Designing a minibinder against a DUF72 domain-containing protein

The surface covered by the binder combined hydrophobic side chains on the target's strands with neighbouring loops that offered backbone groups for hydrogen bonding. The target was a DUF72 domain-containing protein from Gammaproteobacteria, and the binder was a helical minibinder of 64 residues. All structures and binding effects described here were computed, not measured.

Target sequence: MHIGCLGWGSLIWKPGELSIAGEWHADGPVVPIEFSRVADGKELATAICLSALPVPVLWARLAAQSLQQACAELHVREAIAQGRQDGIGTLLVHDDDGVDELNRWALERGFDALIWTALPPRYLNVENRVPTAAQAISYLKTLTGGDRAHAKSYIQQVPEQIATRYRTAFSERLEW

Starting binder sequence: MSEERLSDVISPFRRHIVEKYGGNALMDLRDRDKLFAALEKFLKENYGGEWREIFSGLEKEIRQ

Folding the sequences together gives this model.
């Protein structure tokens, strides 16, 4: 079974328990991504954000030989709580006559399945709460010391093709 | 209408989609026609007479 992973955040430089076969590729499908999740480590992480303009994301082949194994590896890597059912997205690729762009993209690359991190936006400890750009900048300004260095490093390590509205504001207002 | 108000609408809309259709449905909504159809339905059901103004503001923000 050939399984791919879509990436737009730290999986790209820190895959951890998710076993990547080869490298990340920059010619992925477009997905609406924004720096919109305050993570447990205090960085402002990327997440699928329905109000964001889609950007081309990255993809990699996985070493896992089953969808079950791939999801188990990503579940551990993302430290998803056992009761949580919404942290991982999956697509089982079908022979399709052309209406689903993501399915066709995956089929053209010989994938049987795709997975991705589906952890939602989070702001002020409320899941699914999307910060505004101003709120995101204000949050980052509250960080000091190692927390601030970590959050800055996260944003700088996200590939430049993840060119979001908030990222422009970070460059202009924080010089990040 | 303020960006904070529009952001406060997107949050419960996302939650509604996940609760009703599952998390994988969010990826399907990268298709803008599907996104705006789902958004219009959600706003009509939850925002009464304000739904058109909210939809117009969100559409402008998303298309910009």
């Amino acid at each position: 079974m050939h399984i791919g992973c879509l990436g737009w955040g730290s999986l790209i430089w820190k895959p951890g328990e998710l076993s990547i076969a080869g490298e990340w590729h920059a010619d992925g499908p477009v997905v609406p991504i924004e720096f919109s999740r305050v993570a447990d480590g205090k960085e402002l992480a990327t997440a699928i954000c329905l109000s964001a303009l889609p950007v081309p994301v990255l993809w990699a082949r996985l070493a896992a030989q089953s969808l079950q194994q791939a999801c188990a590896e990503l579940h551990v890597r993302e430290a998803i709580a056992q009761g949580r059912q919404d942290g991982i997205g999956t697509l089982l690729v079908h022979d399709d006559d052309g209406v689903d762009e993501l399915n066709r993209w995956a089929l053209e690359r010989g994938f049987d399945a795709l997975i991705w991190t589906a952890l939602p936006p989070r702001y002020l400890n409320v899941e699914n709460r999307v910060p505004t750009a101003a709120q995101a900048i204000s949050y980052l300004k509250t960080l000091t010391g190692g927390d601030r260095a970590h959050a800055k490093s996260y944003i700088q390590q996200v590939p430049e093709q993840i060119a979001t509205r908030y990222r422009t504001a970070f460059s202009e207002r924080l010089e990040w | 209408m303020s960006e904070e108000r529009l952001s406060d609408v997107i949050s419960p809309f996302r939650r509604h989609i996940v609760e009703k259709y599952g998390g994988n449905a969010l990826m399907d909504l990268r298709d803008r026609d599907k996104l705006f159809a789902a958004l219009e339905k959600f706003l009509k059901e939850n925002y009464g007479g304000e739904w058109r103004e909210i939809f117009s503001g969100l559409e402008k923000e998303i298309r910009q």

In the starting model, binder helix 1 lay against the target loops bearing Leu50 and Asn128, while helix 2 reached target Val31, Leu102 and Trp116. Each trial applied its substitutions to the best design so far.

1. The pair p.Met27Gln + p.Arg30Val left the design a far weaker predicted binder than the start. In helix 2, Met27 had rested against target Val31, Leu102 and Trp116, while binder Arg30 had touched target Pro32 and Leu102 and formed a salt bridge with Asp100. The variant could not be placed reliably. A polar amide in a hydrophobic patch and the removal of a charge were both plausible causes.

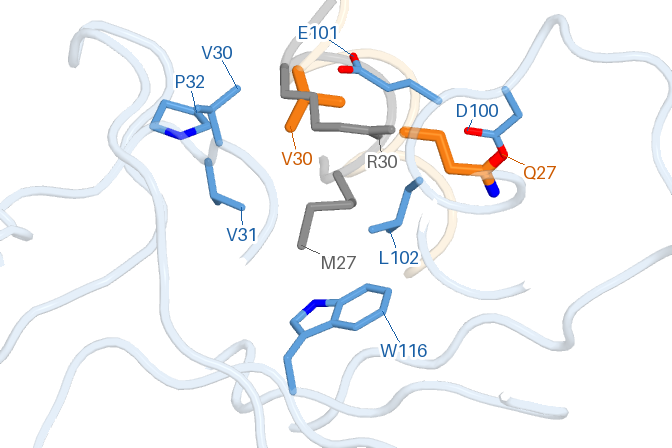
The p.Met27Gln + p.Arg30Val variant laid onto the earlier pose near target Val31, Asp100, Leu102 and Trp116, with old side chains gray, new ones orange and target residues blue. These views use one predicted model apiece and draw its polar contacts as dashes; only those that persist from model to model count as bonds in the text.

2. In predicted binding, the p.Met27Tyr + p.Arg32Tyr variant was severely impaired. Again no dependable complex emerged. Binder Arg32, in helix 3, had only grazed target Leu53 and Pro54, so replacing the well-packed methionine with a rigid ring seemed the likelier cause, although this trial could not separate the two.

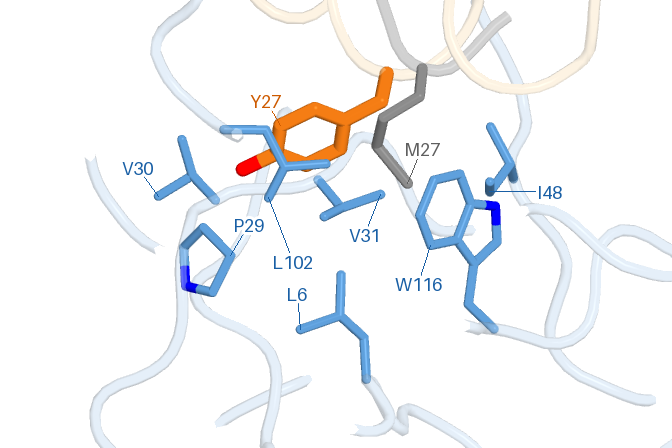
The p.Met27Tyr substitution beside target Val31, Ile48, Leu102 and Trp116.

3. After p.Ser11Phe, the binder was predicted to hold the target more loosely than the starting design did. Ser11, in binder helix 1, had hydrogen-bonded to the backbone of target Asn128 and Val130. Phenylalanine lay against that asparagine but had no hydroxyl, and its packing apparently did not repay the lost bonds.

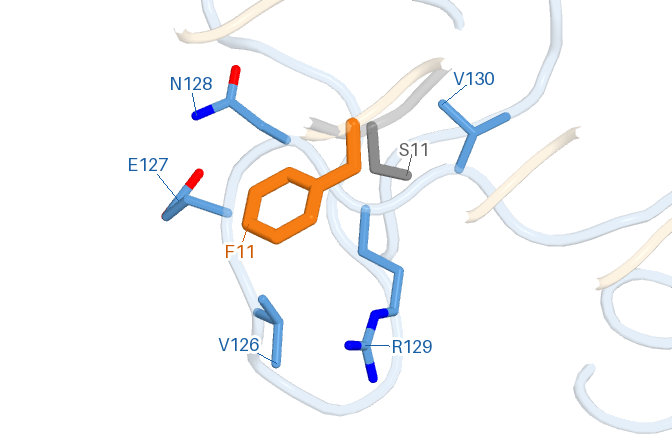
The p.Ser11Phe substitution beside target Asn128, Arg129 and Val130.

4. With p.Met27Phe, computed binding deteriorated sharply. The ring kept methionine's partners and added target Leu6 and Ile48. Elsewhere, binder Arg32 gained a hydrogen bond to the backbone of target Ala52, while binder Asn24 lost one to target Thr90. Touching more residues did not mean fitting better: the pocket probably suited a flexible chain more than a bulky ring.

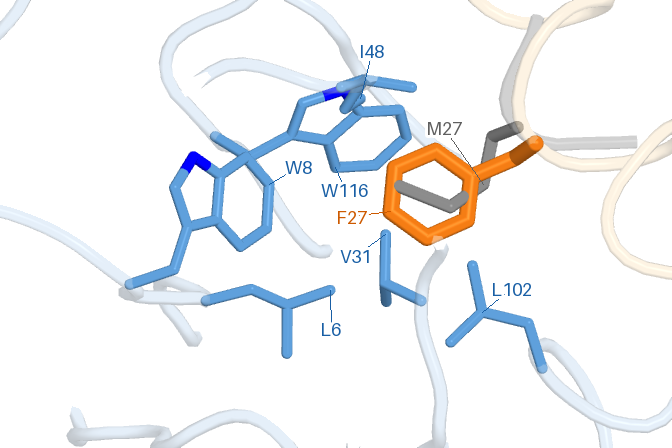
The p.Met27Phe substitution among target Leu6, Val31, Ile48, Leu102 and Trp116.

5. On its own, p.Arg32Tyr left the design a weaker predicted binder. Arginine had brushed target Leu53 and Pro54, whereas tyrosine brushed only the proline, and binder Ile10 lost its contact with target Ser51. The setback was smaller than in trial 2, suggesting that binder Tyr27 had added to the damage there.

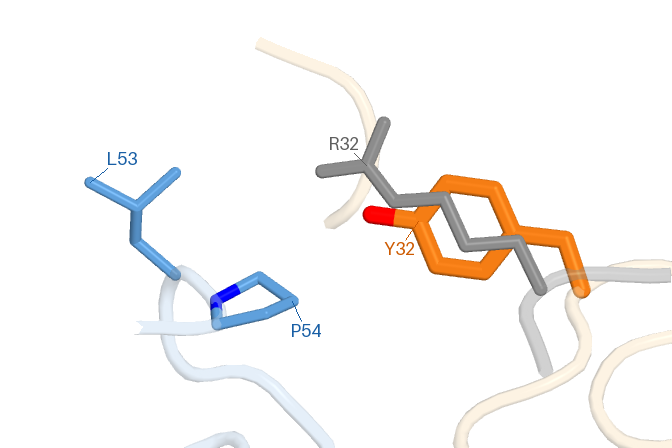
The p.Arg32Tyr substitution near target Leu53 and Pro54.

6. Modelled binding of the p.Arg14Lys variant was greatly impaired. Arg14, in binder helix 1, had lain against target Pro120 and Pro121 and hydrogen-bonded to Asn128. With lysine, no trustworthy arrangement was found. Since the charge was preserved, arginine's flat shape or hydrogen-bonding geometry probably mattered more. The starting design remained the best so far.

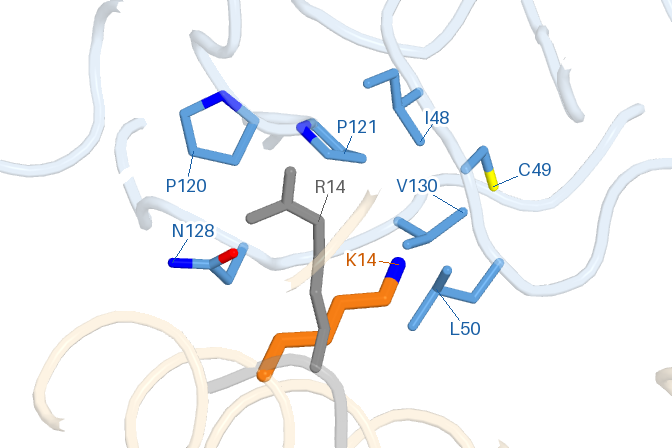
The p.Arg14Lys substitution near target Pro120, Pro121 and Asn128.

7. After p.Gly23Pro + p.Glu61Ser, the binder was expected to hold on more tightly, and both substitutions were carried forward. In helix 2, Gly23 had made no lasting contact, whereas proline rested against target Asp86 and may also have stiffened the backbone. In helix 4, serine gave up the salt bridge between binder Glu61 and target Arg165. Binder Arg14 also gained a hydrogen bond to the backbone of target Ile48. This trial alone could credit neither substitution.

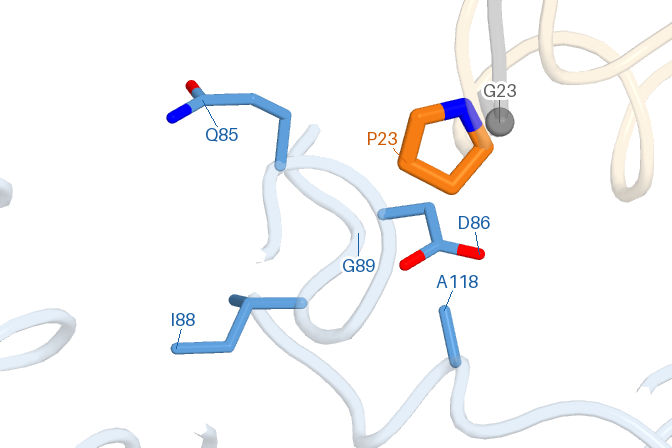
The p.Gly23Pro substitution beside target Gln85, Asp86 and Ile88.

8. With p.Arg14His, predicted binding improved over the best design so far, and histidine was kept. Arginine had hydrogen-bonded to target Asn128 and the Ile48 backbone. Histidine instead bonded to the backbone of target Leu50 and nestled among Cys49, Leu50, Pro121 and Asn128, suggesting that a compact polar ring suited this site. Nearby, binder Glu3 gained a bond to the target's Ala133 backbone and binder Ile10 reached target Val130, though binder Ser11 lost its bond to target Asn128.

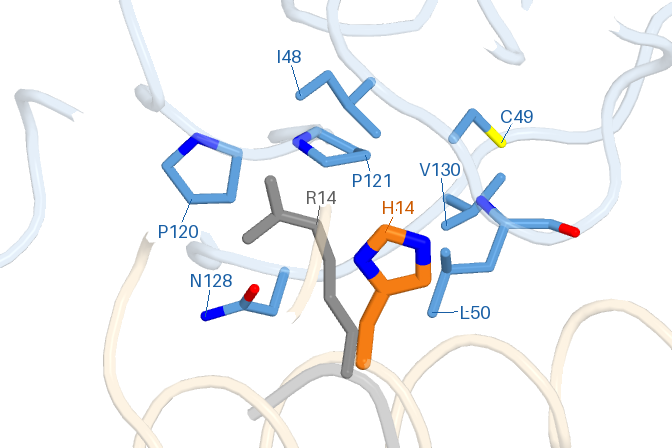
The p.Arg14His substitution among target Cys49, Leu50, Pro121 and Asn128.

9. The pair p.Leu35Val + p.Arg63Lys left the design a weaker predicted binder and was dropped. Binder position 35, in helix 3, touched target Leu50 with either side chain. Position 63, in helix 4, traded a glancing contact with target Leu53 for one with Arg165. The shorter valine may have packed less well, but the contacts did not clearly explain the loss.

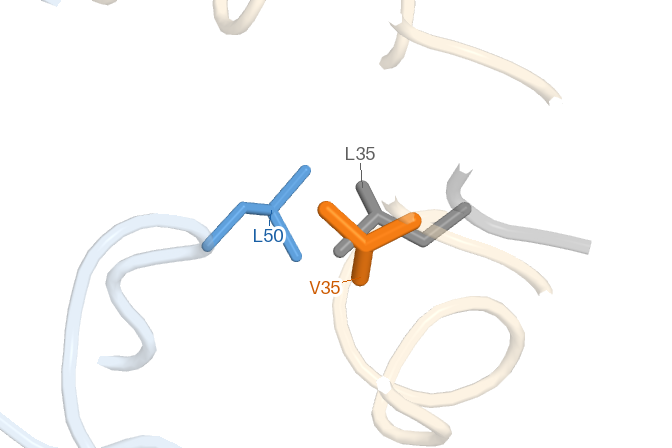
The p.Leu35Val substitution beside target Leu50.

10. In computed binding, the p.Met27Ala variant was impaired. Methionine had by now been touching target Trp8, Val31, Leu102 and Trp116, of which alanine reached only Trp116. Together with trial 4, this suggested a pocket that alanine underfilled and phenylalanine fitted awkwardly.

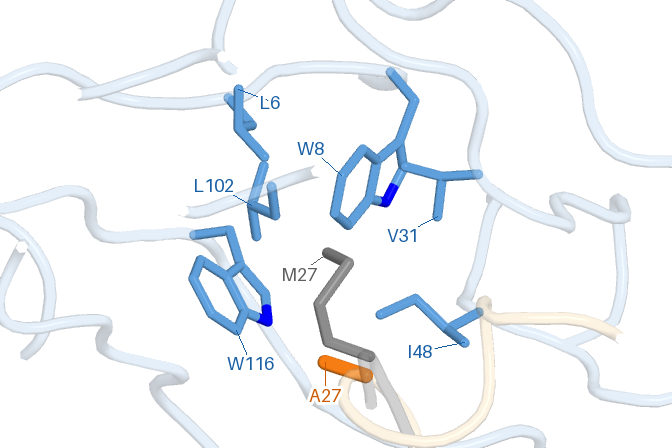
The p.Met27Ala substitution among target Trp8, Val31, Leu102 and Trp116.

11. After p.His14Lys + p.Leu26Phe, the predicted hold on the target was far looser. Binder His14 had supplied a hydrogen bond and packing, and Leu26, in helix 2, had lain against target Ile48 and Leu50. The variant's placement was too uncertain to read new contacts. Lysine had already fared badly at position 14, so the effect of phenylalanine remained unknown.

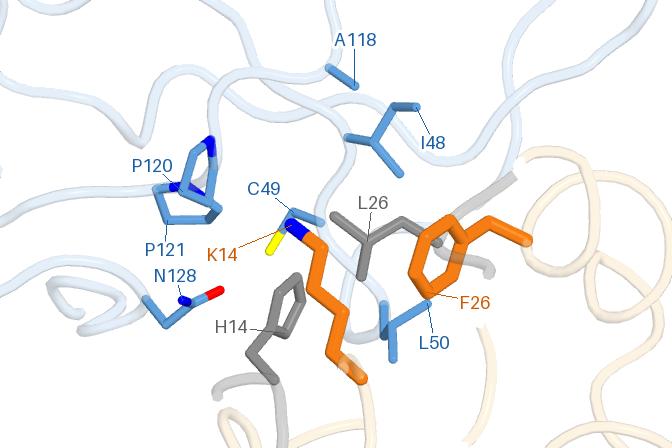
The p.His14Lys + p.Leu26Phe substitutions near target Ile48, Leu50, Pro121 and Asn128.

12. With p.Ser61Glu, predicted binding held about steady, and serine stayed. Serine had scarcely reached target Arg165, whereas glutamate restored the salt bridge and added a backbone hydrogen bond. Such charge pairs often yield little because water competes for both partners. This reversal also pointed to binder Pro23 as the likely source of the gain in trial 7.

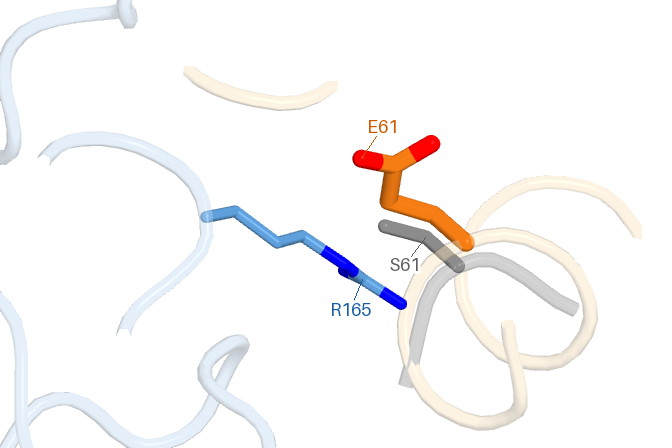
The p.Ser61Glu substitution beside target Arg165.

13. The substitution p.Ile10Val left the design about as good a predicted binder and was not adopted. In helix 1, isoleucine had touched target Ser51 and Val130, while valine, one carbon smaller, kept only Ser51. The extra reach evidently contributed little.

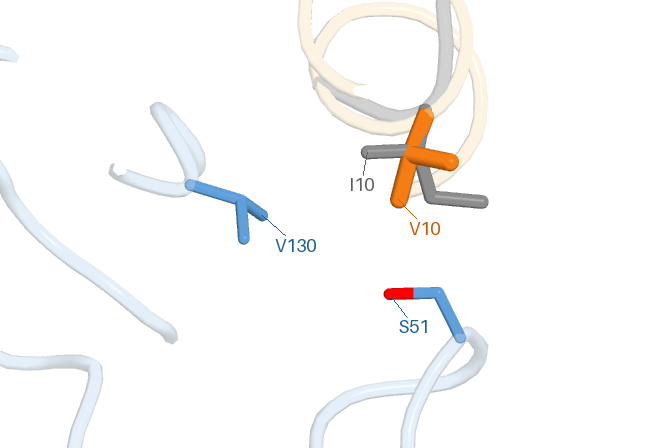
The p.Ile10Val substitution near target Ser51 and Val130.

14. Modelled binding of the p.His14Phe + p.Ser61Gln variant was severely impaired. Phenylalanine sat against target Cys49, Leu50, Pro121 and Val130 but could not make histidine's hydrogen bond. Binder Phe13 lost contact with target Leu50, and binder Glu3 lost its bond to target Ala133. New backbone hydrogen bonds, linking binder Gln61 to target Arg165 and binder Arg32 to target Leu50 and Ala52, did not compensate. Given the earlier tolerance at position 61, phenylalanine was the likelier cause.

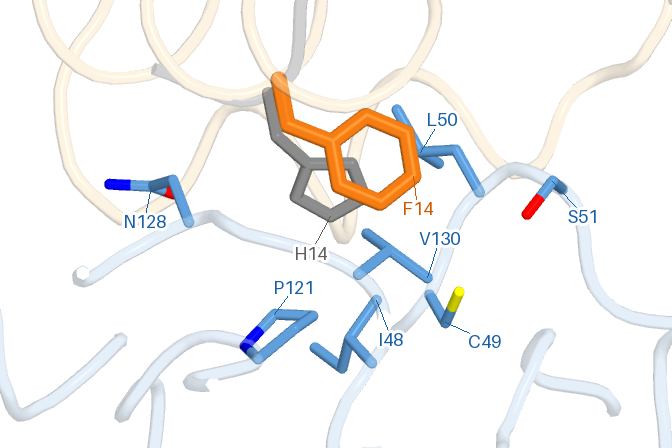
The p.His14Phe substitution among target Cys49, Leu50, Pro121 and Val130.

15. After p.Phe13Arg + p.Leu35Arg, the binder was predicted to hold on far more loosely. Binder Phe13 and Leu35 had both leaned on target Leu50, from helices 1 and 3. No convincing complex formed in the model, plausibly because charged side chains made poor partners for that hydrophobic residue.

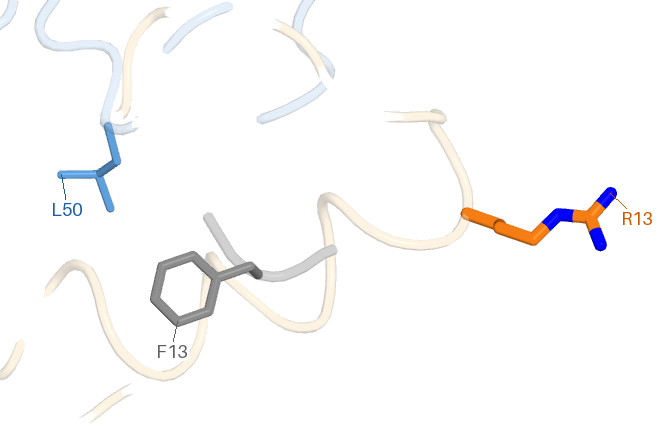
The p.Phe13Arg substitution near target Leu50, with the variant laid onto the earlier pose.

16. With p.Met1Leu, computed binding was essentially unchanged, and methionine stayed. Neither residue made a lasting target contact from the binder's N-terminal loop. Binder His14 picked up a contact with target Val130, without evident benefit.

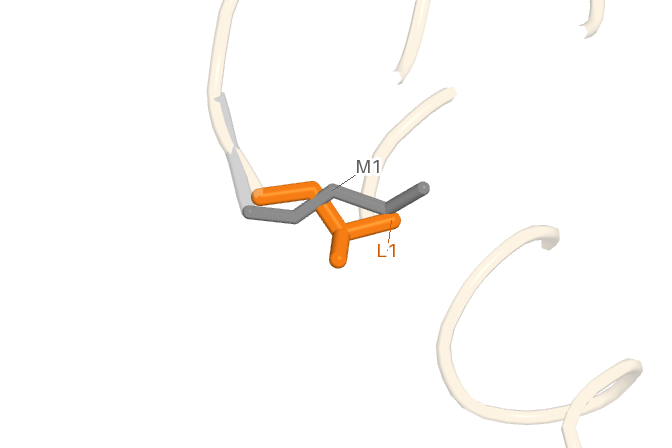
The p.Met1Leu substitution, with no target residue close enough to be drawn.

17. The substitution p.His14Trp left the design a far weaker predicted binder. Tryptophan kept histidine's packing partners and added target Val130, but lost the hydrogen bond to the Leu50 backbone. Binder Leu26 reached target Pro120, while binder Phe13 again came away from target Leu50. As in trial 14, a larger ring seemed to sacrifice a polar contact and disturb its neighbour.

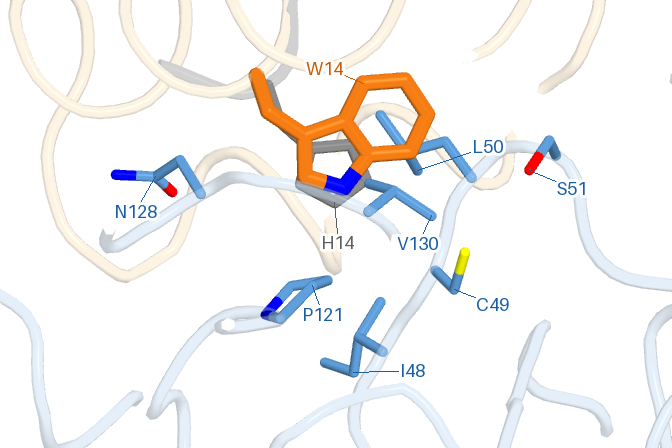
The p.His14Trp substitution among target Leu50, Pro121, Asn128 and Val130.

18. In predicted binding, the p.Leu26Val variant was improved, and valine was kept. Like leucine, it touched target Ile48 and Leu50, and binder Asn24 now also settled against target Thr90. The smaller side chain may have let helix 2 sit more snugly, though the contacts did not establish this.

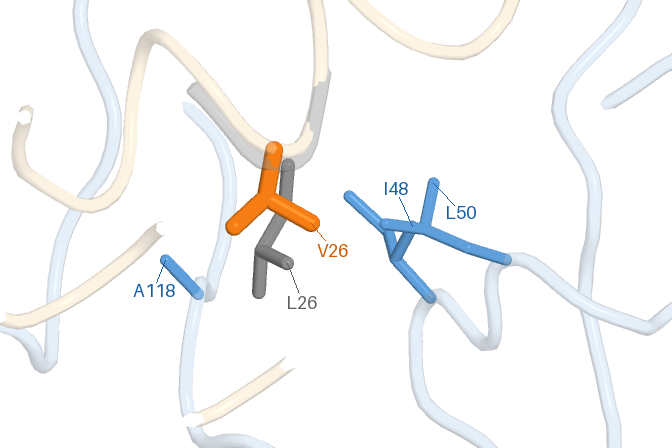
The p.Leu26Val substitution beside target Ile48, Leu50 and Ala118.

The best design overall came from trial 18 and carried p.Arg14His + p.Gly23Pro + p.Leu26Val + p.Glu61Ser. It was predicted to bind far better than the start, and its interface was modelled with confidence.

Final binder sequence: MSEERLSDVISPFHRHIVEKYGPNAVMDLRDRDKLFAALEKFLKENYGGEWREIFSGLEKSIRQ

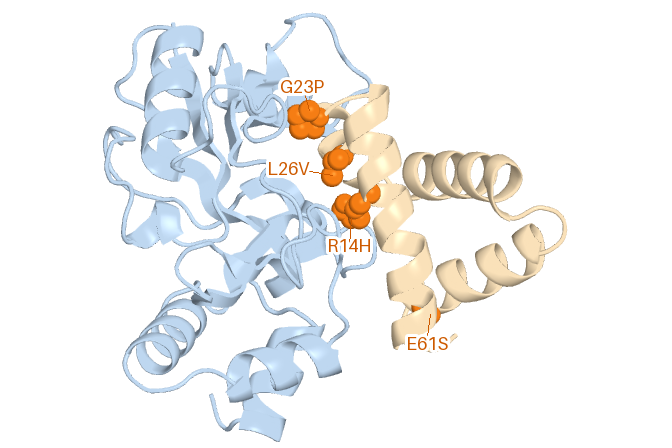
The whole final complex, with the target pale blue, the binder pale orange and side chains that differ from the start as orange spheres.

Against this target, the predictions favored a flexible hydrophobic methionine at binder position 27, facing target Val31, Leu102 and Trp116. At position 14 they favored histidine, which combined packing with a hydrogen bond to the target's Leu50 backbone, and arginine was second best. The side chain of target Leu50 was best met by hydrophobic binder residues: Phe13, Val26, Leu29 and Leu35. The predictions also favored a hydrogen-bonding serine at binder position 11 and, most likely, proline at 23, while positions 1, 10 and 61 tolerated the single substitutions tried.

The choices to avoid, by these predictions, were lysine or large aromatic rings at binder position 14, alanine or aromatic rings at 27, phenylalanine at 11 and tyrosine at 32. Charging positions 13 and 35 together was also disfavored, as was making position 27 polar while removing binder Arg30. Side chains of fitting size that preserved hydrogen bonds to the target's loops generally fared better than bulkier ones that merely touched more of its surface.